# An antibody Fv against a DUF4325 domain protein

The target is a DUF4325 domain-containing protein from Sphingobacteriaceae, possibly one domain of a longer chain. The site is largely helical and lies mainly near the C-terminus, where charged side chains mingle with aromatic ones.

Target sequence: MLVNIKEILNSDSALTPSSGELIYNIIEEEIASKRSISLDFKGIEIITSAFLNSAVGRLYSKYSSSELNSALHIVNIPNDDLQLLKKVIERAKAYFKDQKSFNEGLEGKFD

Starting heavy and light variable domains: VH: EVQLVESGGGLVQPGGSLRLSCAASGYTMTDYLTHWVRQAPGKGLEWVARVDAEDDITSYNQKFKGRFTLSVDNSKNTAYLQMNSLRAEDTAVYYCARGALVWWGQGTLVTVSS VL: DIQMTQSPSSLSASVGDRVTITCRSSQSVGQFQGESLFHWYQQKPGKAPKLLIYTASKLQSGVPSRFSGSGSGTDFTLTISSLQPEDFATYFCSQEYDLIITFGQGTKVEIK

Here is the predicted structure of the unmutated complex.
């Protein structure tokens, strides 16, 4: 399935967490159904880390990098925006892995 | 049980190199972030680097200017810290730690001296 | 890089005393989903550090309730309400910003 962000948002600007949530819901539905999806950045003029985190970063709370690498494909993204997306993903992955570690604590070990 | 065991420390001359190992057991390294943190004798903690073993993405403390390289061999469930161009000020206990610095190894001592 | 400064660098206290340690960052620490990426660690001689408080104010499992953390932005505080013999140690703050972690210089708490 190919999803163009500009068409979904009816805008060439991807700025807000709420617009990111629209994209997230489409992606998550496909991945939960074991299907792959291509997210198409063609026609987007400006994009924020807030949008990217809500649309893509949030997926790392539910899916592994392996699952997302095989199911979610990014197409037509300019190099500067790709670098921003990579940073958003790195921060999200670190955050959600850290939350797992805090919740587990030092399970069964006392010194 | 969860264990992290550092090894590879020792005495090395200035300008030399060492490779430290962090062998993990009781868990799969791809499930957690792995860090290196060092502590010079009688001094504070200094974060060195972090790797996500799932995709090999790393972040480094800029202070080390590419002298240190963190890598992972998932088939051995082991992370490595390659340290090059060592200086006296690199003398420290080097810890590996899992996750959000929740689980720590016992550390391995690196001494850089003539 | 963000610099973390702890105050005091050392203190002497008696069992039962209230102890307060502060940590100031040179700029706001990192945040994610409304939480400060800021933590407190305890370290005893010859041992690895132990996490006490994560995300500024949450106690790690097994940490006694006499420990508490507060603060946001640039100013953070660790409080020990009634110091116990096992609390004599060195305490470190840490923060993360843009995937880079820095520690404070440490605060040594000694028996008076």
């Amino acid at each position: 399935m190919l999803v163009n962000i500009k068409e979904i948002l009816n805008s060439d600007s991807a700025l807000t967490p709420s617009s990111g949530e629209l994209i997230y819901n489409i992606i998550e539905e496909e991945i939960a159904s074991k299907r792959s999806i291509s997210l198409d950045f063609k026609g987007i003029e400006i994009i924020t880390s807030a949008f990217l985190n809500s649309a893509v970063g949030r997926l790392y709370s539910k899916y592994s990098s392996s699952e997302l690498n095989s199911a979610l494909h990014i197409v037509n993204i300019p190099n500067d925006d790709l670098q921003l997306l990579k940073k958003v993903i790195e921060r999200a992955k670190a955050y959600f892995k850290d939350q797992k570690s805090f919740n587990e604590g030092l399970e069964g070990k006392f010194d | 049980e969860v264990q992290l065991v550092e090894s590879g420390g020792g005495l090395v001359q200035p300008g030399g190199s060492l490779r430290l190992s962090c062998a993990a057991s009781g868990y799969t390294m791809t499930d957690y972030l792995t860090h290196w943190v060092r502590q010079a004798p009688g001094k504070g903690l200094e974060w060195v680097a972090r790797v996500d073993a799932e995709d090999d993405i790393t972040s480094y403390n800029q202070k080390f200017k590419g002298r240190f390289t963190l890598s992972v061999d998932n088939s051995k469930n082991t992370a490595y810290l390659q340290m090059n161009s060592l200086r006296a000020e690199d003398t420290a206990v080097y810890y590996c730690a899992r996750g959000a610095l929740v689980w720590w190894g016992q550390g391995t001592l690196v001494t850089v001296s003539s | 890089d963000i610099q973390m400064t702890q105050s005091p660098s050392s203190l002497s206290a008696s069992v039962g005393d209230r102890v307060t340690i502060t940590c100031r960052s040179s700029q706001s620490v990192g945040q994610f989903q409304g939480e400060s990426l800021f933590h407190w660690y305890q370290q005893k001689p010859g041992k690895a550090p132990k996490l006490l408080i994560y995300t500024a104010s949450k106690l790690q499992s097994g940490v006694p309730s006499r420990f508490s953390g507060s603060g946001s932005g640039t100013d953070f505080t660790l409080t020990i309400s009634s110091l116990q013999p096992e609390d004599f140690a060195t305490y470190f703050c840490s923060q993360e910003y843009d995937l880079i972690i820095t520690f404070g210089q440490g605060t040594k708490v000694e028996i008076k």

Residues are numbered sequentially along each chain, without an antibody numbering scheme. All structures and outcomes here are computed predictions, and real binding may differ. Each trial modifies the template, the best design so far, and is compared with it.

## Loops along the target's K87–F102 stretch

Trial 1 combines heavy-chain D31→N (CDR-H1) and A100→D (CDR-H3), and is predicted to destabilize the complex greatly. Residue 31 only grazes target K97 and K100 in either form. The new aspartate keeps alanine's packing against target D98 and F102 and adds a backbone hydrogen bond, but its charge sits close to that of target D98. Repulsion may contribute, though the replacements are not separated.

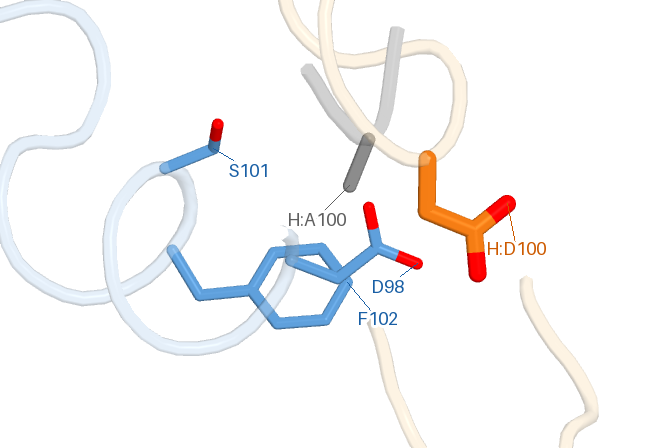
Heavy-chain A100→D beside target D98, S101 and F102, with the old side chain gray, the new one orange and target residues blue. In every panel, a dashed line is a polar contact in that particular model; the description keeps to bonds found in a majority of the models.

Trial 2, light-chain F32→Y with Q33→E in CDR-L1, is expected to give a stronger binder. Tyrosine keeps the ring against target N53, A92, Y95 and F96, loses contact with R91 and adds a hydrogen bond to N53. Residue 33 remains peripheral, but now carries a negative charge near target R58. Either could help, and both enter the template.

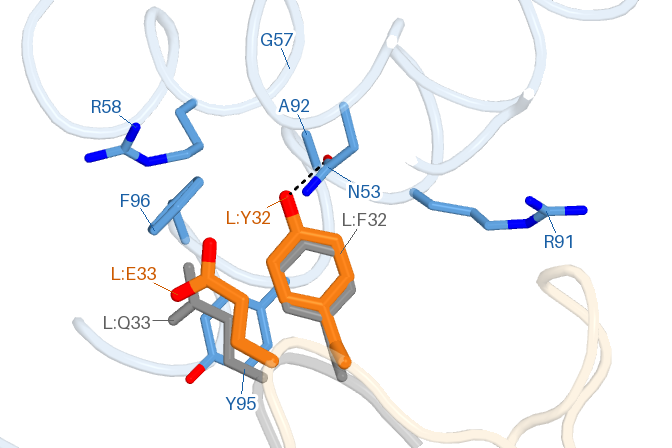
Light-chain F32→Y and Q33→E with target N53, R58, Y95 and F96.

In trial 3, heavy-chain E54→K and D55→W in CDR-H2 are predicted to destabilize the complex severely. The original acids form salt bridges with target K97 and K93, respectively, and heavy-chain E54 also hydrogen-bonds to the target S65 backbone. The variant cannot be placed reliably, so its contacts are unknown. Removing two acids and adding a positive charge plausibly suits these lysines poorly.

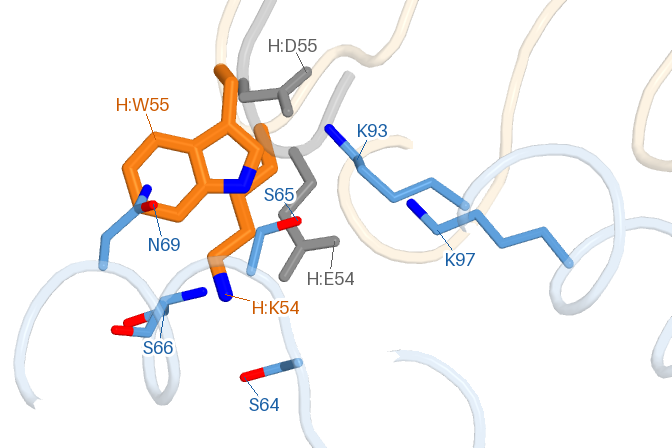
Heavy-chain E54→K and D55→W, laid onto the template's pose, near target S65, K93 and K97.

A much weaker binder is expected from trial 4, heavy-chain A100→Y with light-chain D98→I (CDR-L3). Tyrosine retains the packing on target D98 and F102 and gains a backbone hydrogen bond, while isoleucine gives up salt bridges to target K87 and R91 and finds no stable partner. Lost charge pairing, extra bulk in CDR-H3 or both could be responsible.

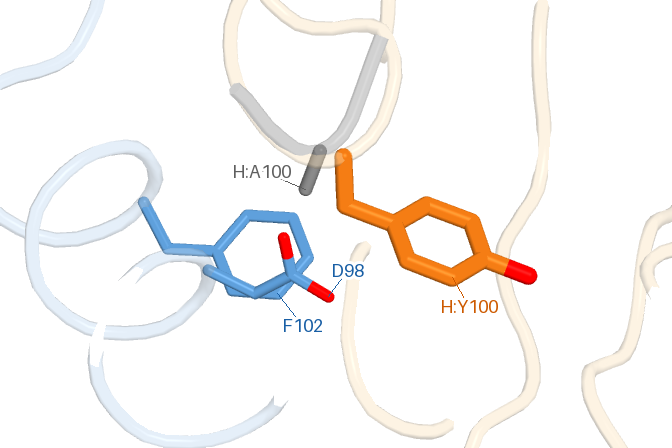
Heavy-chain A100→Y beside target D98 and F102.

## CDR-L1 and the aromatic surface

Trial 5 pairs light-chain E35→N (CDR-L1) with Y54→V (framework) and is predicted to destabilize the complex. Asparagine preserves the hydrogen bond to target Y95, and valine still touches target F102. The contacts do not explain the loss, although valine offers less surface than a ring.

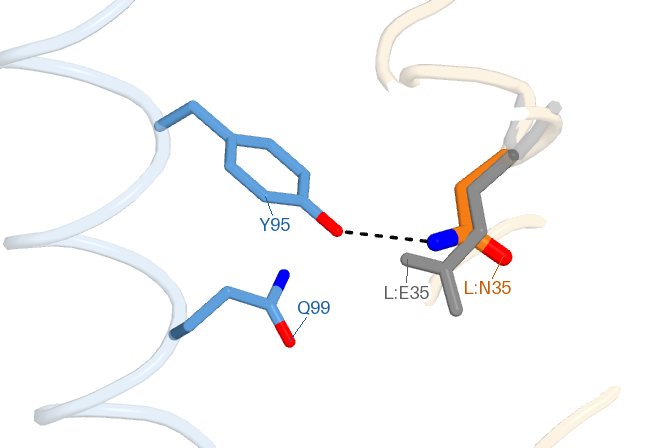
Light-chain E35→N near target Y95 and Q99.

With light-chain Y32→R and Q60→V (CDR-L2), trial 6 is expected to be a weaker binder. Arginine keeps the hydrogen bond to target N53 and contact with A92 and Y95, but no longer packs against N53 or F96. Valine reaches target L106, where glutamine only skimmed F102 and G105. Light-chain D98 also loses its salt bridge to target K87. The hydrogen bond may be no substitute for a ring's broad surface.

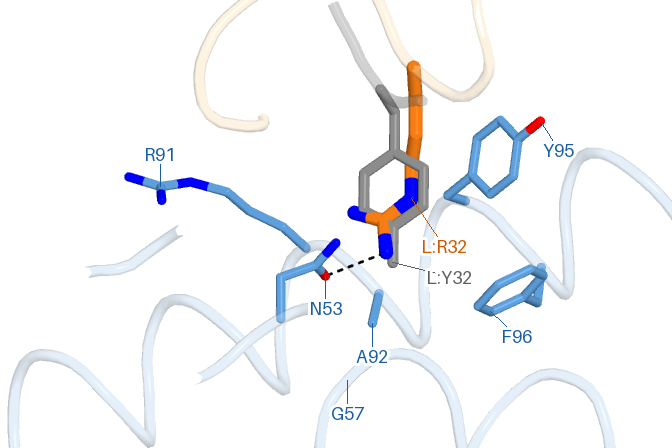
Light-chain Y32→R among target N53, A92, Y95 and F96.

Trial 7, heavy-chain L33→N (CDR-H1) with light-chain E33→Y, leaves predicted stability about the same. Asparagine trades packing on target A94 for a hydrogen bond to target D98. The previously peripheral light-chain residue now lies against target N53, R58, Y95 and F96 and makes backbone hydrogen bonds, but neighboring light-chain Y32 loses its hold on N53. Gains and losses may cancel, and the template stays.

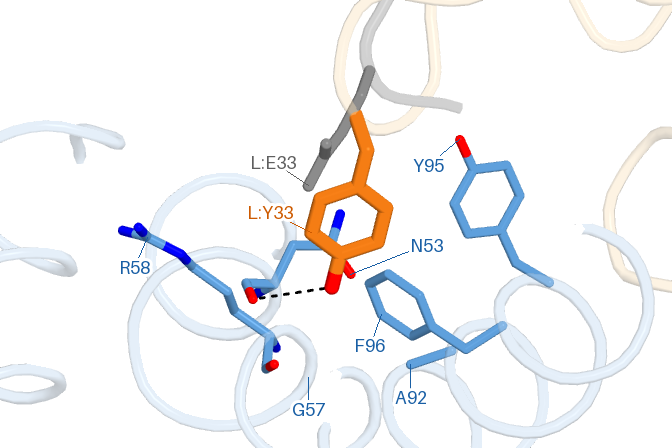
Light-chain E33→Y with target N53, R58, Y95 and F96.

## CDR-H2 and the surrounding loops

Heavy-chain I57→D (CDR-H2) and W103→I (CDR-H3), in trial 8, are expected to make little difference to binding. Aspartate still touches target E90 and gains a salt bridge to K93, at the price of approaching E90's like charge. Isoleucine loses tryptophan's packing on target L106 and just brushes G105. These effects may offset one another.

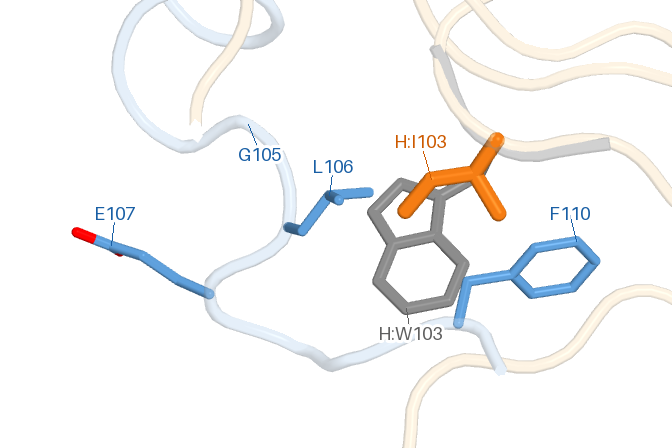
Heavy-chain W103→I near target G105 and L106.

Trial 9 introduces heavy-chain D52→L (CDR-H2) and light-chain E35→D, with no clear change in predicted stability. Leucine gives up salt bridges to target K93 and K97 but packs against both, presumably along their hydrocarbon stems. The shorter light-chain acid keeps its hydrogen bond to target Y95 and adds packing there. These two salt bridges appear dispensable, at least in this pairing.

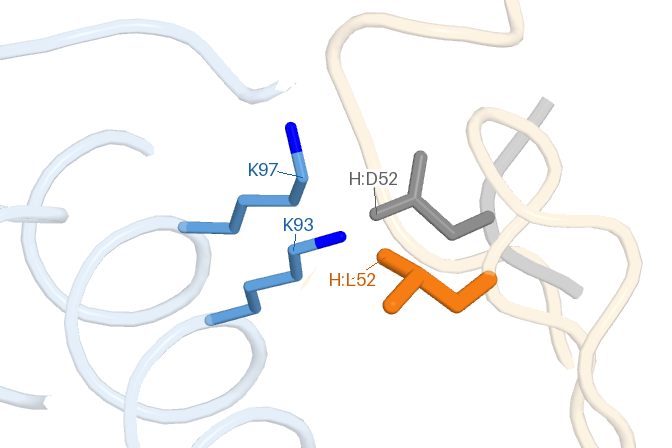
Heavy-chain D52→L beside target K93 and K97.

For trial 10, heavy-chain D31→T with light-chain H39→W (CDR-L1), the expectation is a weaker binder. Threonine remains marginal near target K97, and tryptophan meets target F102 as histidine does. Elsewhere, heavy-chain Y32 stops packing on target E104 and heavy-chain V102 leaves G105, while contacts form with target S64 and S101. The larger ring may shift the fit, but the cause is unresolved.

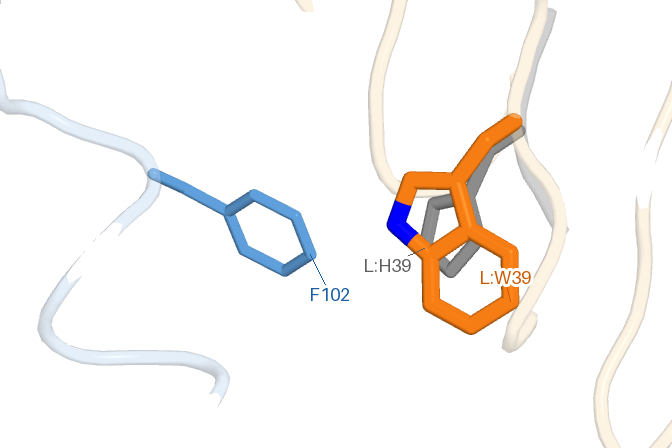
Light-chain H39→W against target F102.

Predicted binding is essentially unchanged in trial 11, heavy-chain D31→Q with I57→W. Glutamine, like aspartate, hardly reaches target K97 and K100. Tryptophan keeps the packing on target E90 and adds a hydrogen bond to it. The outcome suggests that this edge has room for bulk without rewarding it.

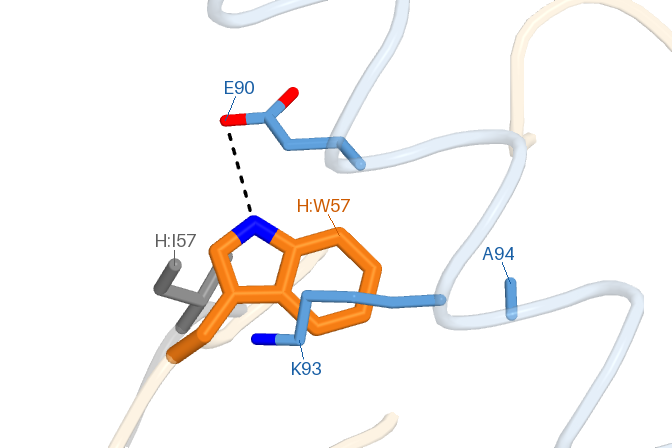
Heavy-chain I57→W near target E90, K93 and A94.

Trial 12 makes heavy-chain D52→E and light-chain Y32→I, which are predicted to destabilize the complex sharply. Glutamate preserves the salt bridges to target K93 and K97. Isoleucine retains only target Y95, losing N53, A92 and F96, and light-chain E35 loses its hydrogen bond to Y95. Together with trial 6, this suggests a preference for a ring at light-chain 32, though neither trial isolates it.

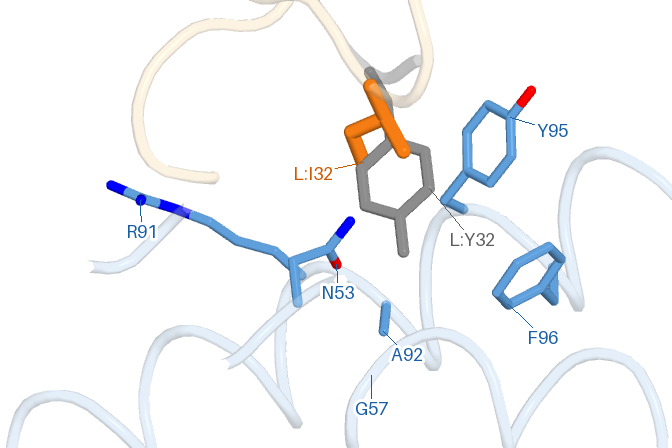
Light-chain Y32→I among target N53, A92, Y95 and F96.

## The central pocket and its rim

Heavy-chain W103→K and light-chain Y54→V make trial 13 a much weaker predicted binder. Lysine abandons target L106 and only grazes F110, while valine still meets target F102. Heavy-chain contacts shift toward target F110, and light-chain E35 loses its hydrogen bond to Y95. A charge may suit this nonpolar patch poorly, but the valine also appears in destabilizing trial 5.

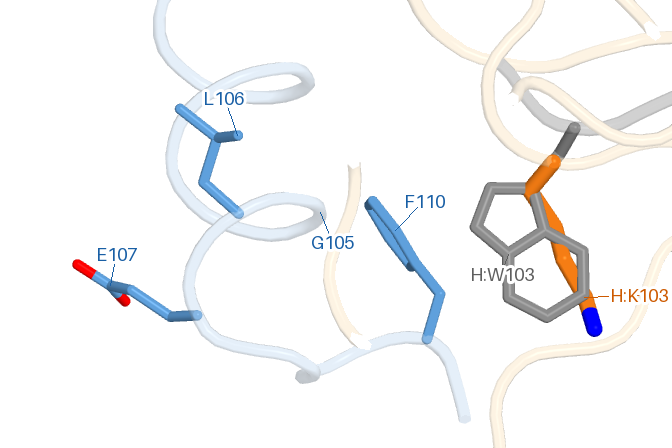
Heavy-chain W103→K near target G105, L106 and F110.

Trial 14, heavy-chain T30→S with D31→N in CDR-H1, is predicted to leave stability largely unaltered. Serine keeps the backbone hydrogen bond to target K97, and residue 31 stays peripheral. Since D31→N is tolerated here, heavy-chain A100→D becomes the likelier cause of the loss in trial 1.

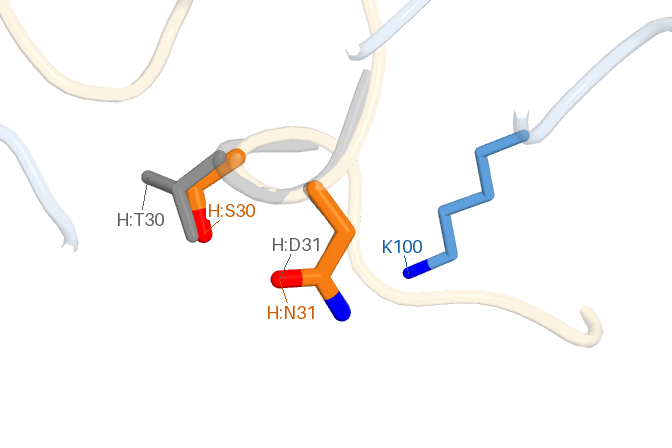
Heavy-chain T30→S and D31→N near target K100.

Neither a stronger nor a weaker binder is expected from trial 15, heavy-chain D55→E with light-chain Y54→W. Glutamate maintains the salt bridge to target K93 and hydrogen-bonds to S65, while heavy-chain E54 loses its bond to that serine's backbone. Tryptophan packs against target F102 as tyrosine does. Preserving charge and aromatic character seems sufficient.

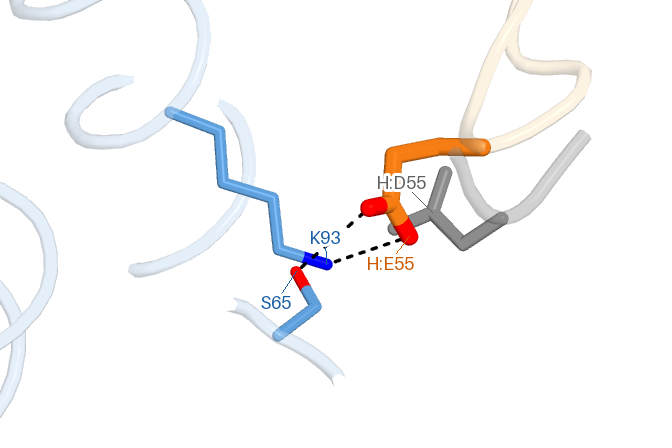
Heavy-chain D55→E with target S65 and K93.

In trial 16, heavy-chain G99→Y (CDR-H3) and light-chain E96→S (CDR-L3) are predicted to destabilize the complex substantially. Serine removes a like charge near target D98 but makes no lasting contact. Tyrosine, like glycine, scarcely touches target D98 and S101, yet heavy-chain V102 loses S101 and G105, and light-chain D98 loses target K87. Replacing glycine may distort the loop, though serine could share responsibility.

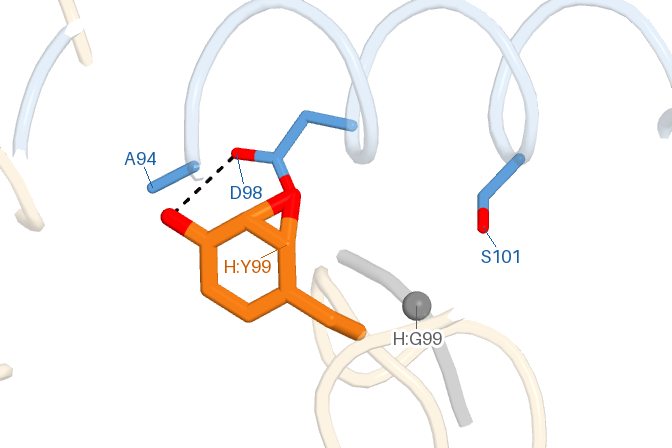
Heavy-chain G99→Y near target A94, D98 and S101.

Trial 17 combines light-chain Q60→L and E96→D, and is predicted to stabilize the complex. Leucine turns a glancing contact with target F102 and G105 into nonpolar packing. Aspartate remains near target D98 but gains a salt bridge to R91, while light-chain D98 loses its bridges to target K87 and R91. Better coverage of F102 and the rearranged charges could each contribute, and both replacements join the template.

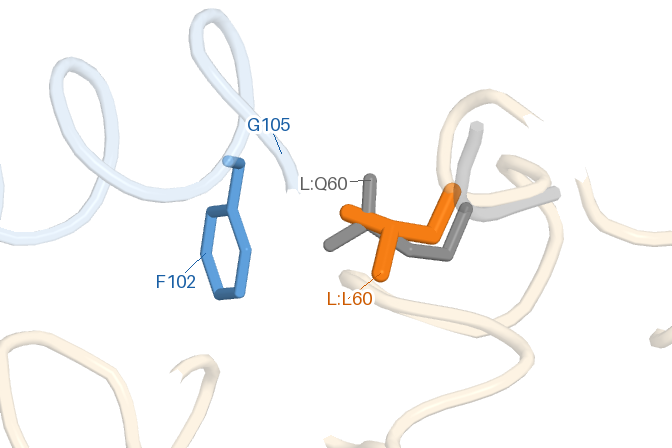
Light-chain Q60→L beside target F102 and G105.

Trial 18, heavy-chain A100→I with light-chain Y54→M, is expected to yield a weaker binder. Isoleucine gains a backbone hydrogen bond to target D98 but loses F102, as do heavy-chain V102 and light-chain H39. Methionine keeps F102 and adds target D98 and Q99, and light-chain K58 also reaches F102. The pocket around that ring appears to rearrange unfavorably, so the template is kept.

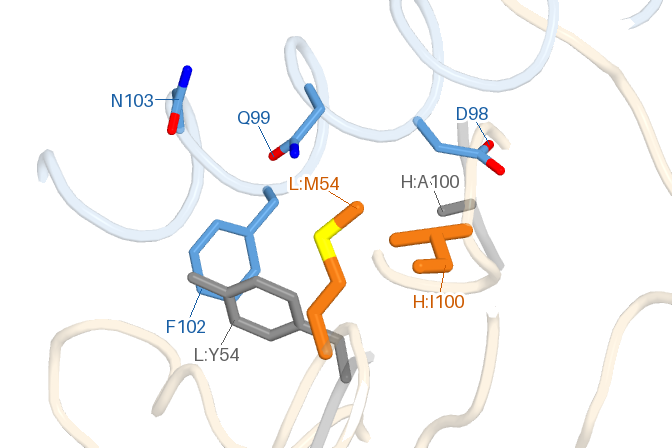
Heavy-chain A100→I and light-chain Y54→M with target D98, Q99 and F102.

## The assembled interface

The best design comes from trial 17 and carries light-chain F32→Y, Q33→E, Q60→L and E96→D. It is expected to be a much stronger binder than the start. Its interface is confidently modelled and includes a salt bridge from light-chain E33 to target R58.

Final sequences: VH: EVQLVESGGGLVQPGGSLRLSCAASGYTMTDYLTHWVRQAPGKGLEWVARVDAEDDITSYNQKFKGRFTLSVDNSKNTAYLQMNSLRAEDTAVYYCARGALVWWGQGTLVTVSS VL: DIQMTQSPSSLSASVGDRVTITCRSSQSVGQYEGESLFHWYQQKPGKAPKLLIYTASKLLSGVPSRFSGSGSGTDFTLTISSLQPEDFATYFCSQDYDLIITFGQGTKVEIK

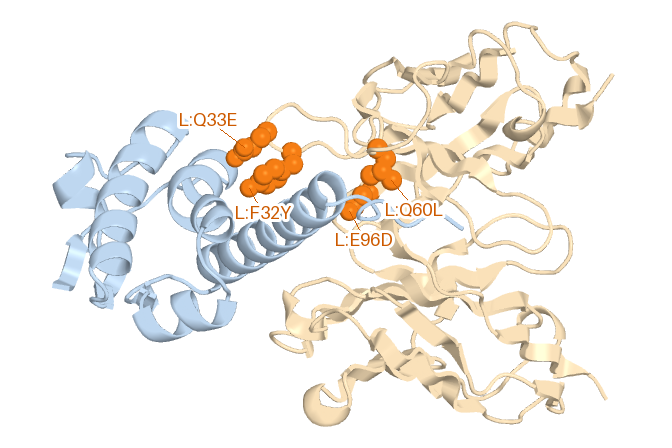
The whole final complex, with the target pale blue, the binder pale orange and side chains that differ from the start as orange spheres.

The predictions favor a close, largely nonpolar pocket for target F102, formed by heavy-chain A100 and V102 with light-chain H39, L51, Y54 and L60. They also favor tyrosine at light-chain 32, spanning target N53, A92, Y95 and F96, and a hydrogen-bonding side chain at light-chain 35 for Y95.

Complementary charges surround these contacts: acids at heavy-chain 54 and 55 for target K97 and K93, acids at light-chain 33 and 96 for target R58 and R91, and heavy-chain R98 for target E104. Heavy-chain 30, 31, 52 and 57 appear more permissive.

Because replacements come in pairs, the cautions are inferences. The predictions argue against enlarging heavy-chain G99, heavy-chain A100 or light-chain H39, removing the ring at light-chain 32 or 54, placing lysine at heavy-chain 103, or losing both acids at heavy-chain 54 and 55.